A leucine at the end of an exposed strand marks this site on the target, a YbaB/EbfC family nucleoid-associated protein. Both a strand and the helix of a 63-residue minibinder rest against it.

Target sequence: MDFESIRKKLRESERLLDKIEDNRSAIRAIQAGKMIEVRLNPGVPFQGIGLKSKEINDRIKYDVLELLEKQGRDLHEQFERIITVIGEETQNGNKV

Starting binder: MEEKETLLEIRFIDVGAILTVERDKNKIITITLRVGKRSTRITSPESELAKFLRRMYKIYFNN

Co-folded model of the target and the binder:
């Protein structure tokens, strides 16, 4: 059994869990948000002209949430893959 | 010195969240969402990021 390889993968799995928790916290925060300001090209003298329309704010939230949800699915997939690899390495070490 | 250019910033003011879209010298697009002290990088296929940026620019310039 290669304990250092397993230890490295366990540390990576912990990092993935932290990222998953951050992603879920971000989704909850964005869902709760009601006031949105958009700035394009910070050097342009545009001052987050209030996107005061509920319809437009909802569109922006939806698009941001879609990005976060896709990220969450990718993070879960990565976590499942590394857990599977850890399990395989542990089982191979036990066969010796 | 930073070599990144900020293309877009979306602030969710009442919840203290800021989404920042940046482009580096290699034209790589990075999206970072900061909520309080926590920050996460959003990774997505480049075509999905381009669609997202086009929608945000359309909203901005049509309002």
């Amino acid at each position: 059994m290669d304990f250092e390889s397993i230890r490295k993968k366990l540390r990576e799995s912990e990092r993935l869990l932290d990222k998953i928790e951050d992603n879920r916290s971000a989704i909850r925060a964005i869902q709760a948000g009601k006031m949105i300001e958009v700035r394009l090209n910070p050097g342009v003298p545009f001052q987050g002209i209030g996107l005061k329309s509920k319809e437009i704010n909802d569109r922006i939230k939806y698009d941001v949430l879609e990005l976060l949800e896709k990220q969450g699915r990718d993070l879960h997939e990565q976590f499942e893959r590394i857990i599977t690899v850890i399990g395989e390495e542990t089982q191979n070490g036990n066969k010796v | 010195m930073e070599e990144k250019e900020t293309l877009l910033e979306i602030r969710f003011i009442d919840v203290g969240a800021i989404l920042t879209v940046e482009r580096d010298k290699n034209k790589i697009i990075t999206i970072t969402l900061r909520v309080g002290k926590r920050s996460t990088r959003i990774t997505s296929p480049e075509s999905e990021l381009a669609k997202f940026l086009r929608r945000m620019y359309k909203i901005y310039f049509n309002n």

That leucine is target L40. The binder's first strand and the following loop pair with the target backbone from M35 to N41, while its other strands and its helix cover the neighbouring target helices. All structures and binding effects here are computed, and none has been measured. Each round makes substitutions in the parent sequence, meaning the best binder so far.

## Round 1: F61Y

F61Y in the binder is predicted to strengthen binding. The phenylalanine, near the end of the helix, only grazes target L40, whereas tyrosine settles against it. Fuller cover of the leucine may account for the gain, and Y61 is carried forward.

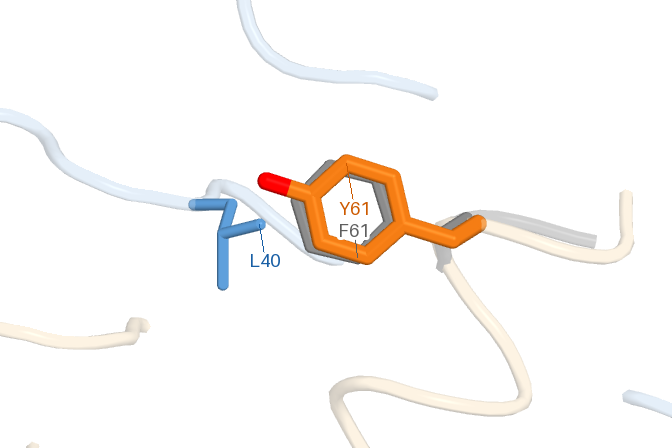
F61Y beside target L40, with the old side chain in gray, the new one in orange and the target in blue. In every panel, a dashed line is a polar contact in that particular model; the text goes by what most predictions agree on, which may be fewer bonds.

## Round 2: V15A

Compared with the parent sequence, the binder carrying V15A loses predicted affinity. The loop valine lies against target A32 and G33, while alanine touches target A29 instead. Such small target residues probably need a partner with enough bulk to reach them. V15 stays.

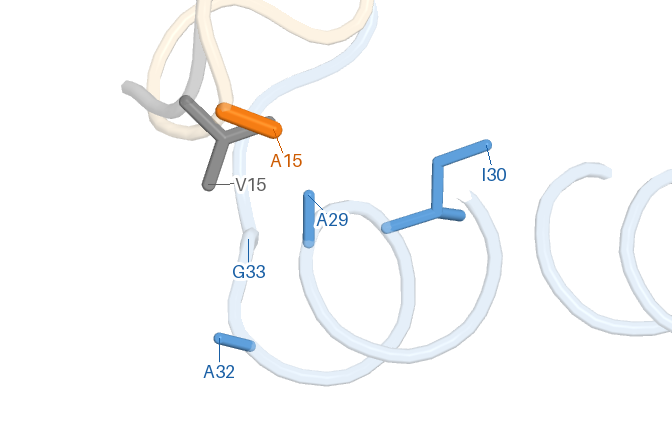
V15A with target A29, I30, A32 and G33.

## Round 3: L7K and L19K

In the model, L7K with L19K looks like a severe downgrade. Binder L7 makes a backbone hydrogen bond to target N41, and L19, on the second strand, meets target V64. Neither lysine holds a contact, the binder shifts, and backbone bonds to target E37 and R39 disappear. A charge beside the nonpolar valine is a plausible cause, though the substitutions are not separated. Both are dropped.

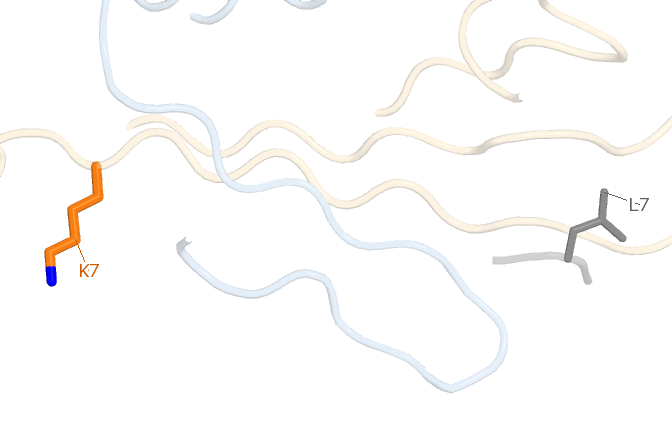
L7K, with the old binder laid onto the new pose and no target residue near enough to draw.

## Round 4: E9R and F12L

With E9R and F12L, the predicted interaction is badly undermined. In the parent's first strand, E9 pairs with the backbone of target R39, and F12 sits among target I30, I36 and V64. The variant cannot be placed reliably and is set aside. Repulsion between arginines and poorer filling of the nonpolar patch could each contribute.

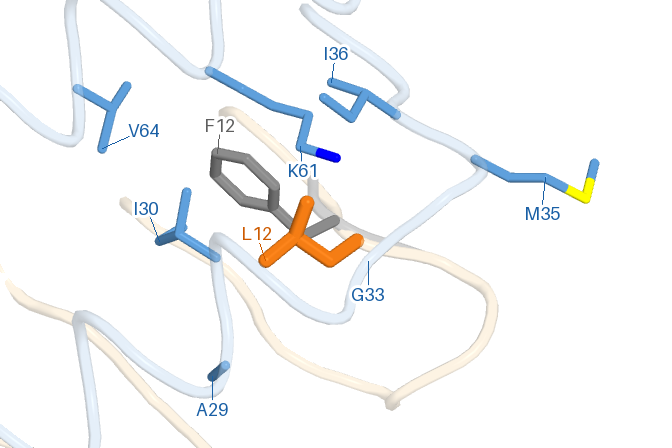
F12L amid target residues including I30, I36 and V64.

## Round 5: L8F and R38M

The variant with L8F and R38M is computed to be a weaker binder than its parent. F8 still meets target L40, but binder Y57 and Y61 no longer do, perhaps crowded out by the ring. On the fourth strand, methionine trades a salt bridge to target D22 for packing against D22 and A26. Either loss could matter, and neither substitution is kept.

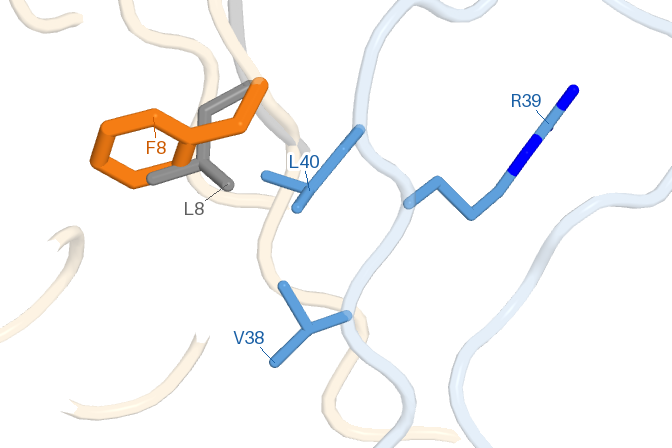
L8F with target V38, R39 and L40.

## Round 6: F52N and N63T

Against the parent sequence, F52N with N63T is predicted to be far worse. The helix residue F52 spans target D63, V64 and L67, and the binder's terminal N63 touches target I56. No dependable arrangement emerges for the variant, which is discarded. A small polar asparagine seems a poor substitute for the ring, although N63T may share the blame.

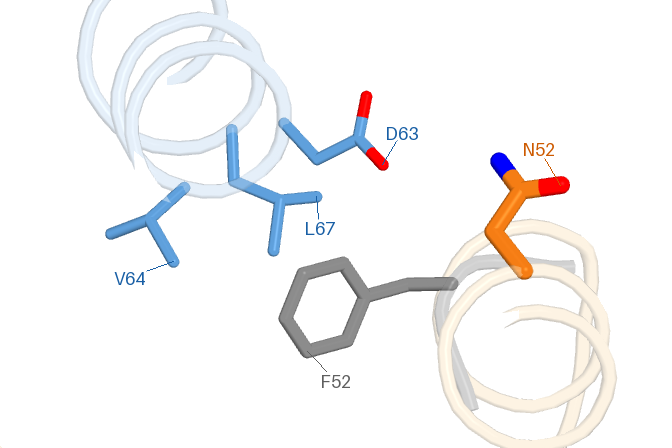
F52N laid onto the earlier design's pose, with target D63, V64 and L67.

## Round 7: V35Y and I42Q

V35Y and I42Q together greatly weaken predicted binding. Binder V35, on the third strand, faces target A26, and I42, on the fourth, lies against target L67 and L68. The variant's position is uncertain, but tyrosine may be too large for its space and glutamine too polar for the leucines. The parent sequence stands.

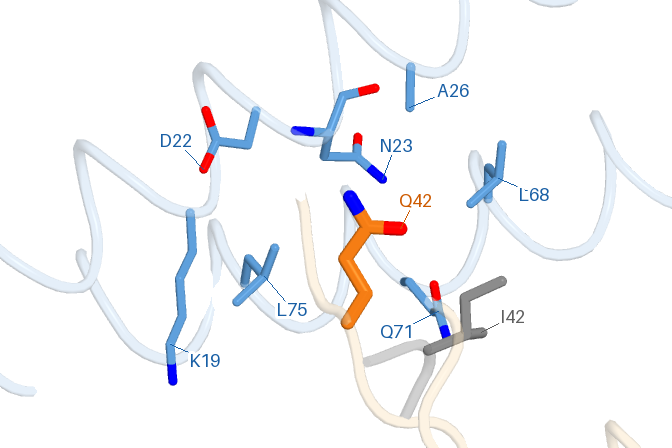
I42Q with target residues including A26, L68 and Q71.

## Round 8: Y60F and N63D

Relative to the parent sequence, Y60F with N63D shows a loss of modelled affinity. F60 keeps the helix's contacts with target L40 and I49 and adds V38. However, binder D63 only brushes target I56, and binder I59 leaves target I60. A looser hold near the binder's end may be responsible, and the pair is not retained.

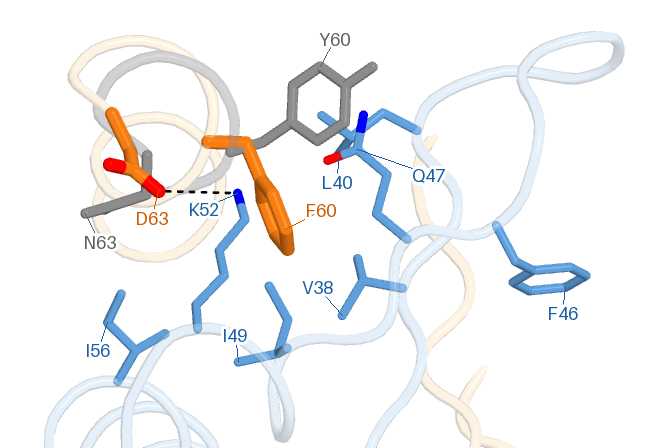
Y60F and N63D with target residues including V38, L40, I49 and I56.

## Round 9: D14L

Checked by computation, D14L looks like a major downgrade. The loop aspartate nestles against target G33, K34 and M35 and hydrogen-bonds to the backbone of K34 and M35. With leucine, no convincing complex forms. Its side chain cannot accept hydrogen bonds, which suggests that D14 serves as a polar anchor. The aspartate stays.

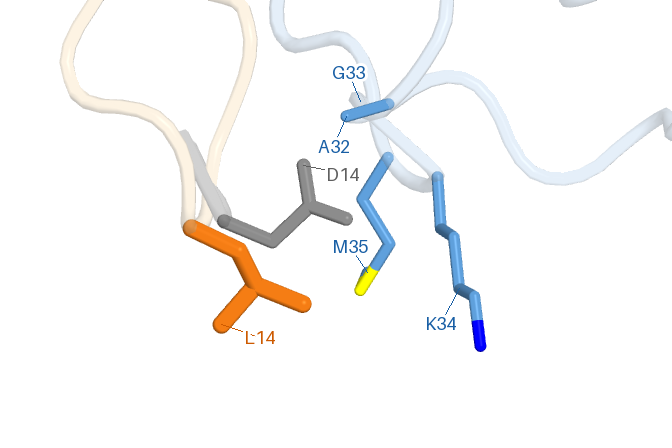
D14L with target A32, G33, K34 and M35.

## Round 10: F52Y

Owing to F52Y, the modelled interaction is sharply undermined. The ring leaves target D63, V64 and L67 for R59, and contacts with target M35 and L68 are lost elsewhere. Only a hydroxyl has been added, so this patch appears to disfavour polar groups, consistent with the asparagine variant. F52 is kept.

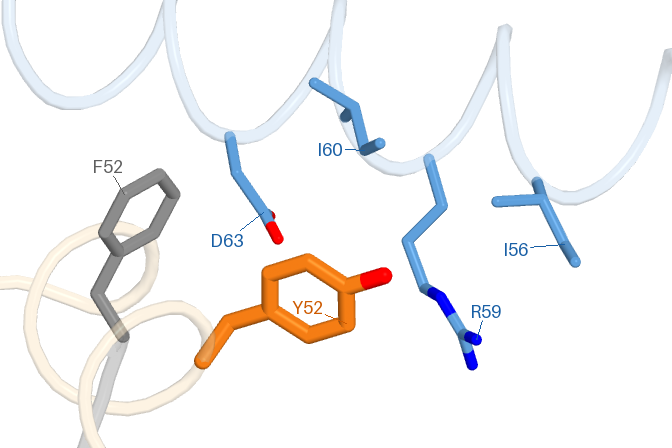
F52Y, with the old binder laid onto the new pose, beside target I56, R59, I60 and D63.

## Round 11: V15W and Y61I

Built from the parent sequence, the V15W and Y61I variant is expected to be much the weaker binder. The parent sets V15 against target A32 and G33, and Y61 against target L40; the variant has no trustworthy placement. Tryptophan may overfill the loop's space, and isoleucine may fall short of the leucine. Neither is adopted.

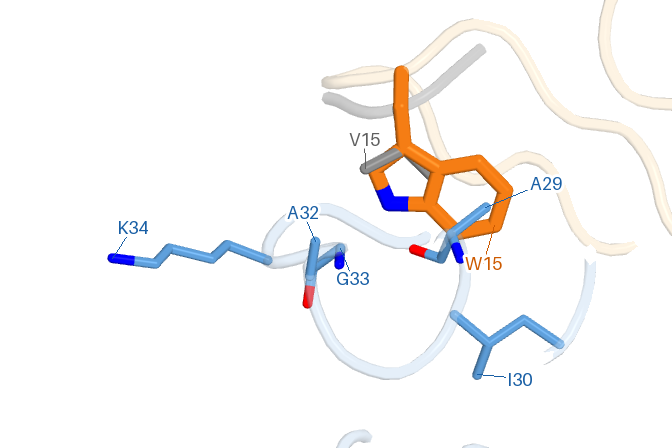
V15W with target A29, I30, A32, G33 and K34.

## Round 12: T6K and L49V

Set against the parent sequence, T6K with L49V comes out better in the prediction. T6, on the first strand, rests on target P42, whereas lysine merely skims target N41 and P42. Binder position 49, in the helix, has no lasting target contact before or after. The contacts do not explain the gain, but both substitutions are carried forward.

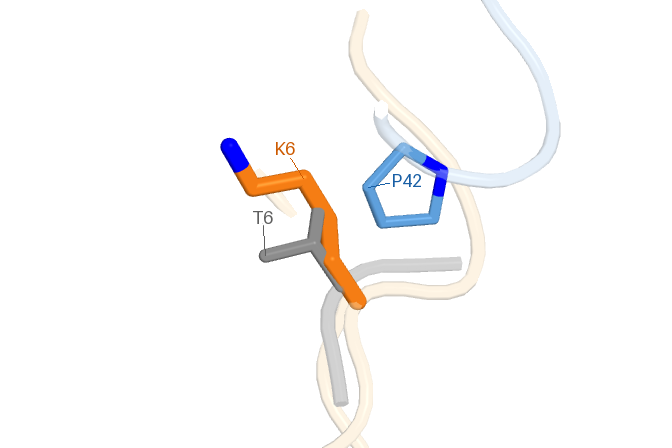
T6K beside target P42.

## Round 13: R38N

R38N in the binder weakens predicted binding. The salt bridge to target D22 disappears with nothing in its place, and binder N63 also loses target I56. Methionine gave up the same bridge, so a long, positive side chain appears useful here. R38 remains.

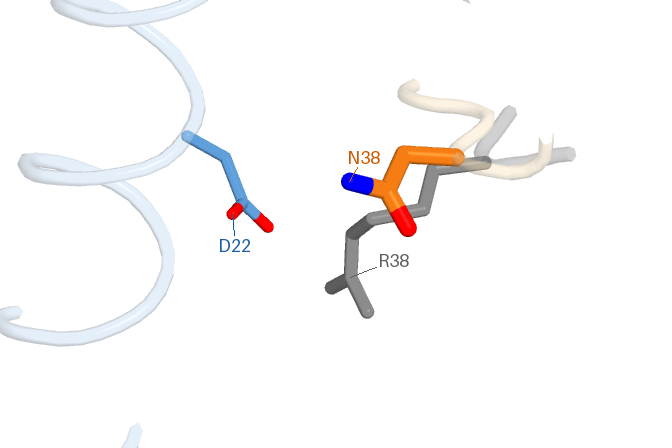
R38N beside target D22.

## Round 14: R11W and F52L

In comparison to the parent sequence, the binder with R11W and F52L has lower computed affinity. W11 preserves the backbone bond to target E37 and removes a positive charge beside target R39. L52 keeps target D63 and L67 but misses V64, which binder F12 also loses. Reduced packing may outweigh any relief from repulsion, though neither substitution is tested alone. Both are dropped.

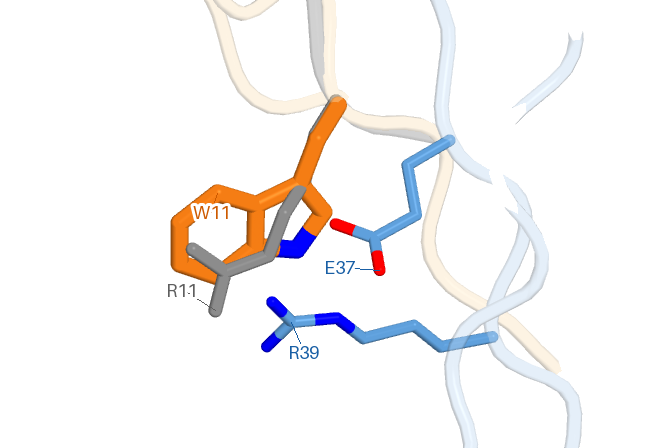
R11W with target E37 and R39.

## Round 15: R55K and Y60F

On calculation, R55K with Y60F looks like a downgrade. The helix residue R55 forms salt bridges to target D63 and E66; lysine keeps the latter but only touches D63. F60 stays on target L40 and exchanges target I49 for L51. Y60F has now appeared in two unfavourable pairs, which hints at a role for the hydroxyl without proving it. The parent sequence is unchanged.

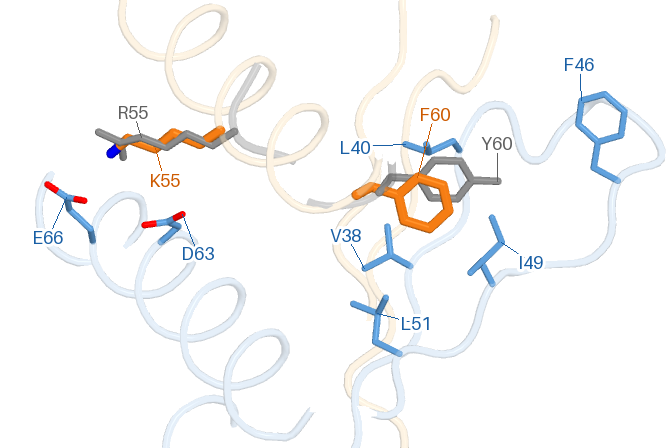
Y60F and R55K with target residues including L40, I49, L51, D63 and E66.

## Round 16: I59T

I59T strongly undermines the predicted interaction. The helix isoleucine lies against target I60, whereas threonine meets target R59 instead. The smaller, more polar side chain probably cannot maintain that hydrophobic contact between the helices. I59 is retained.

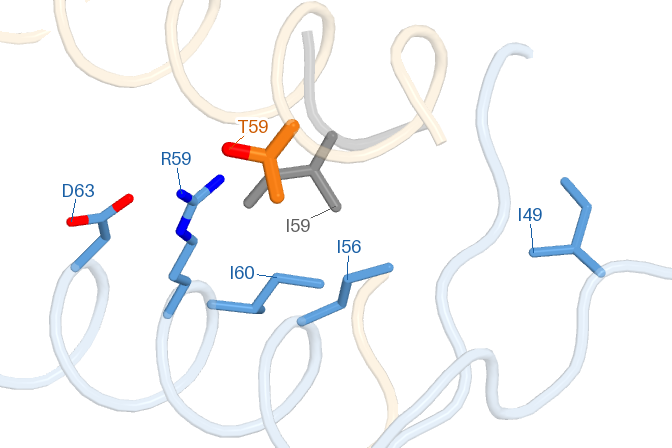
I59T with target I49, I56, R59, I60 and D63.

## Round 17: E48K and Y57K

The E48K and Y57K variant is predicted to be a stronger binder than its parent. In the helix, K48 gives up a salt bridge to target K70, while K57 still rests on target L40, presumably through its hydrocarbon stem. Binder L33 gains target A26 and I30, and binder V35 gains target A29, although some packing on target V64 and L68 is lost. Closer seating of the third strand may explain the benefit. Both substitutions are carried forward, with neither singled out.

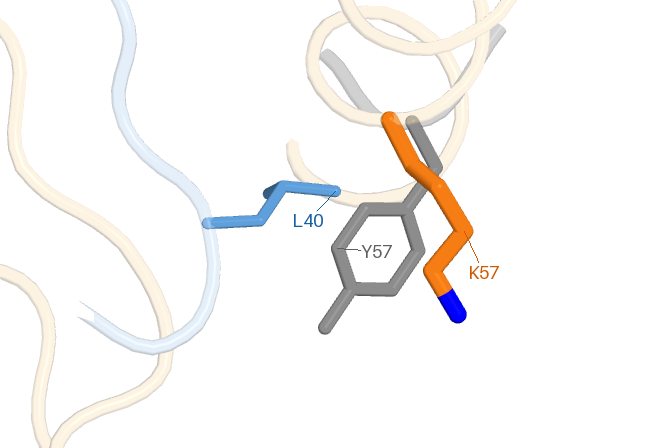
Y57K beside target L40.

## Round 18: R41T

R41T and the parent sequence are about equivalent in predicted binding. This fourth-strand position hydrogen-bonds to target Q71 through its backbone with either residue, which probably explains why the side chain matters little. R41 stays.

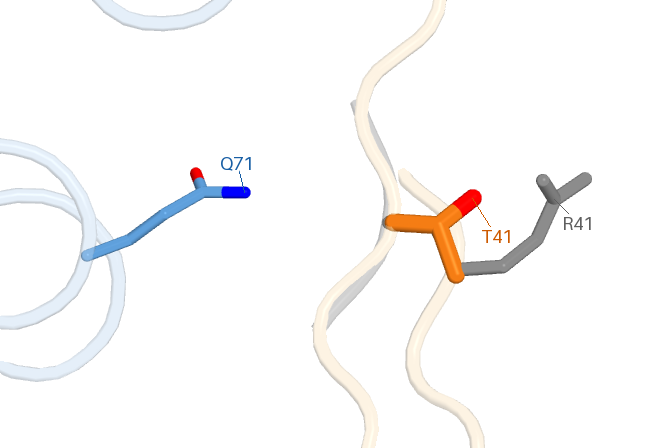
R41T beside target Q71.

## What the target favours

The best design combines T6K, E48K, L49V, Y57K and F61Y. It is predicted to bind far better than the starting binder, with a confidently modelled interface.

Final binder: MEEKEKLLEIRFIDVGAILTVERDKNKIITITLRVGKRSTRITSPESKVAKFLRRMKKIYYNN

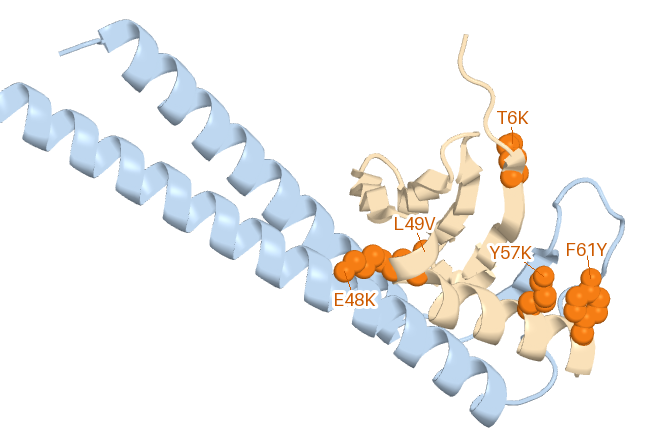
The final complex, with the target in pale blue, the binder in pale orange and side chains that differ from the start as orange spheres.

The predictions favour a binder whose backbone at positions 7, 9, 11 and 13 pairs with target N41, R39, E37 and M35. In the adjoining loop, they prefer aspartate at 14 to bond with the target backbone and a mid-sized nonpolar residue at 15.

Against the target helices, the clearest preferences are phenylalanine at binder position 52, over target V64 and L67, isoleucine at 59, against target I60, and arginine at 38, opposite target D22. Paired substitutions give less direct support for hydrophobic residues at binder positions 12, 19, 35 and 42 and for arginine at 55. Target L40 is covered by binder L8, K57, Y60 and Y61, with tyrosine preferred to phenylalanine at 61.

The predictions disfavour polar groups on the hydrophobic face that meets the target helices, even a single hydroxyl at binder position 52, along with large size changes in the loop and loss of its aspartate. They leave more freedom at binder positions 6, 41, 48, 49 and 57.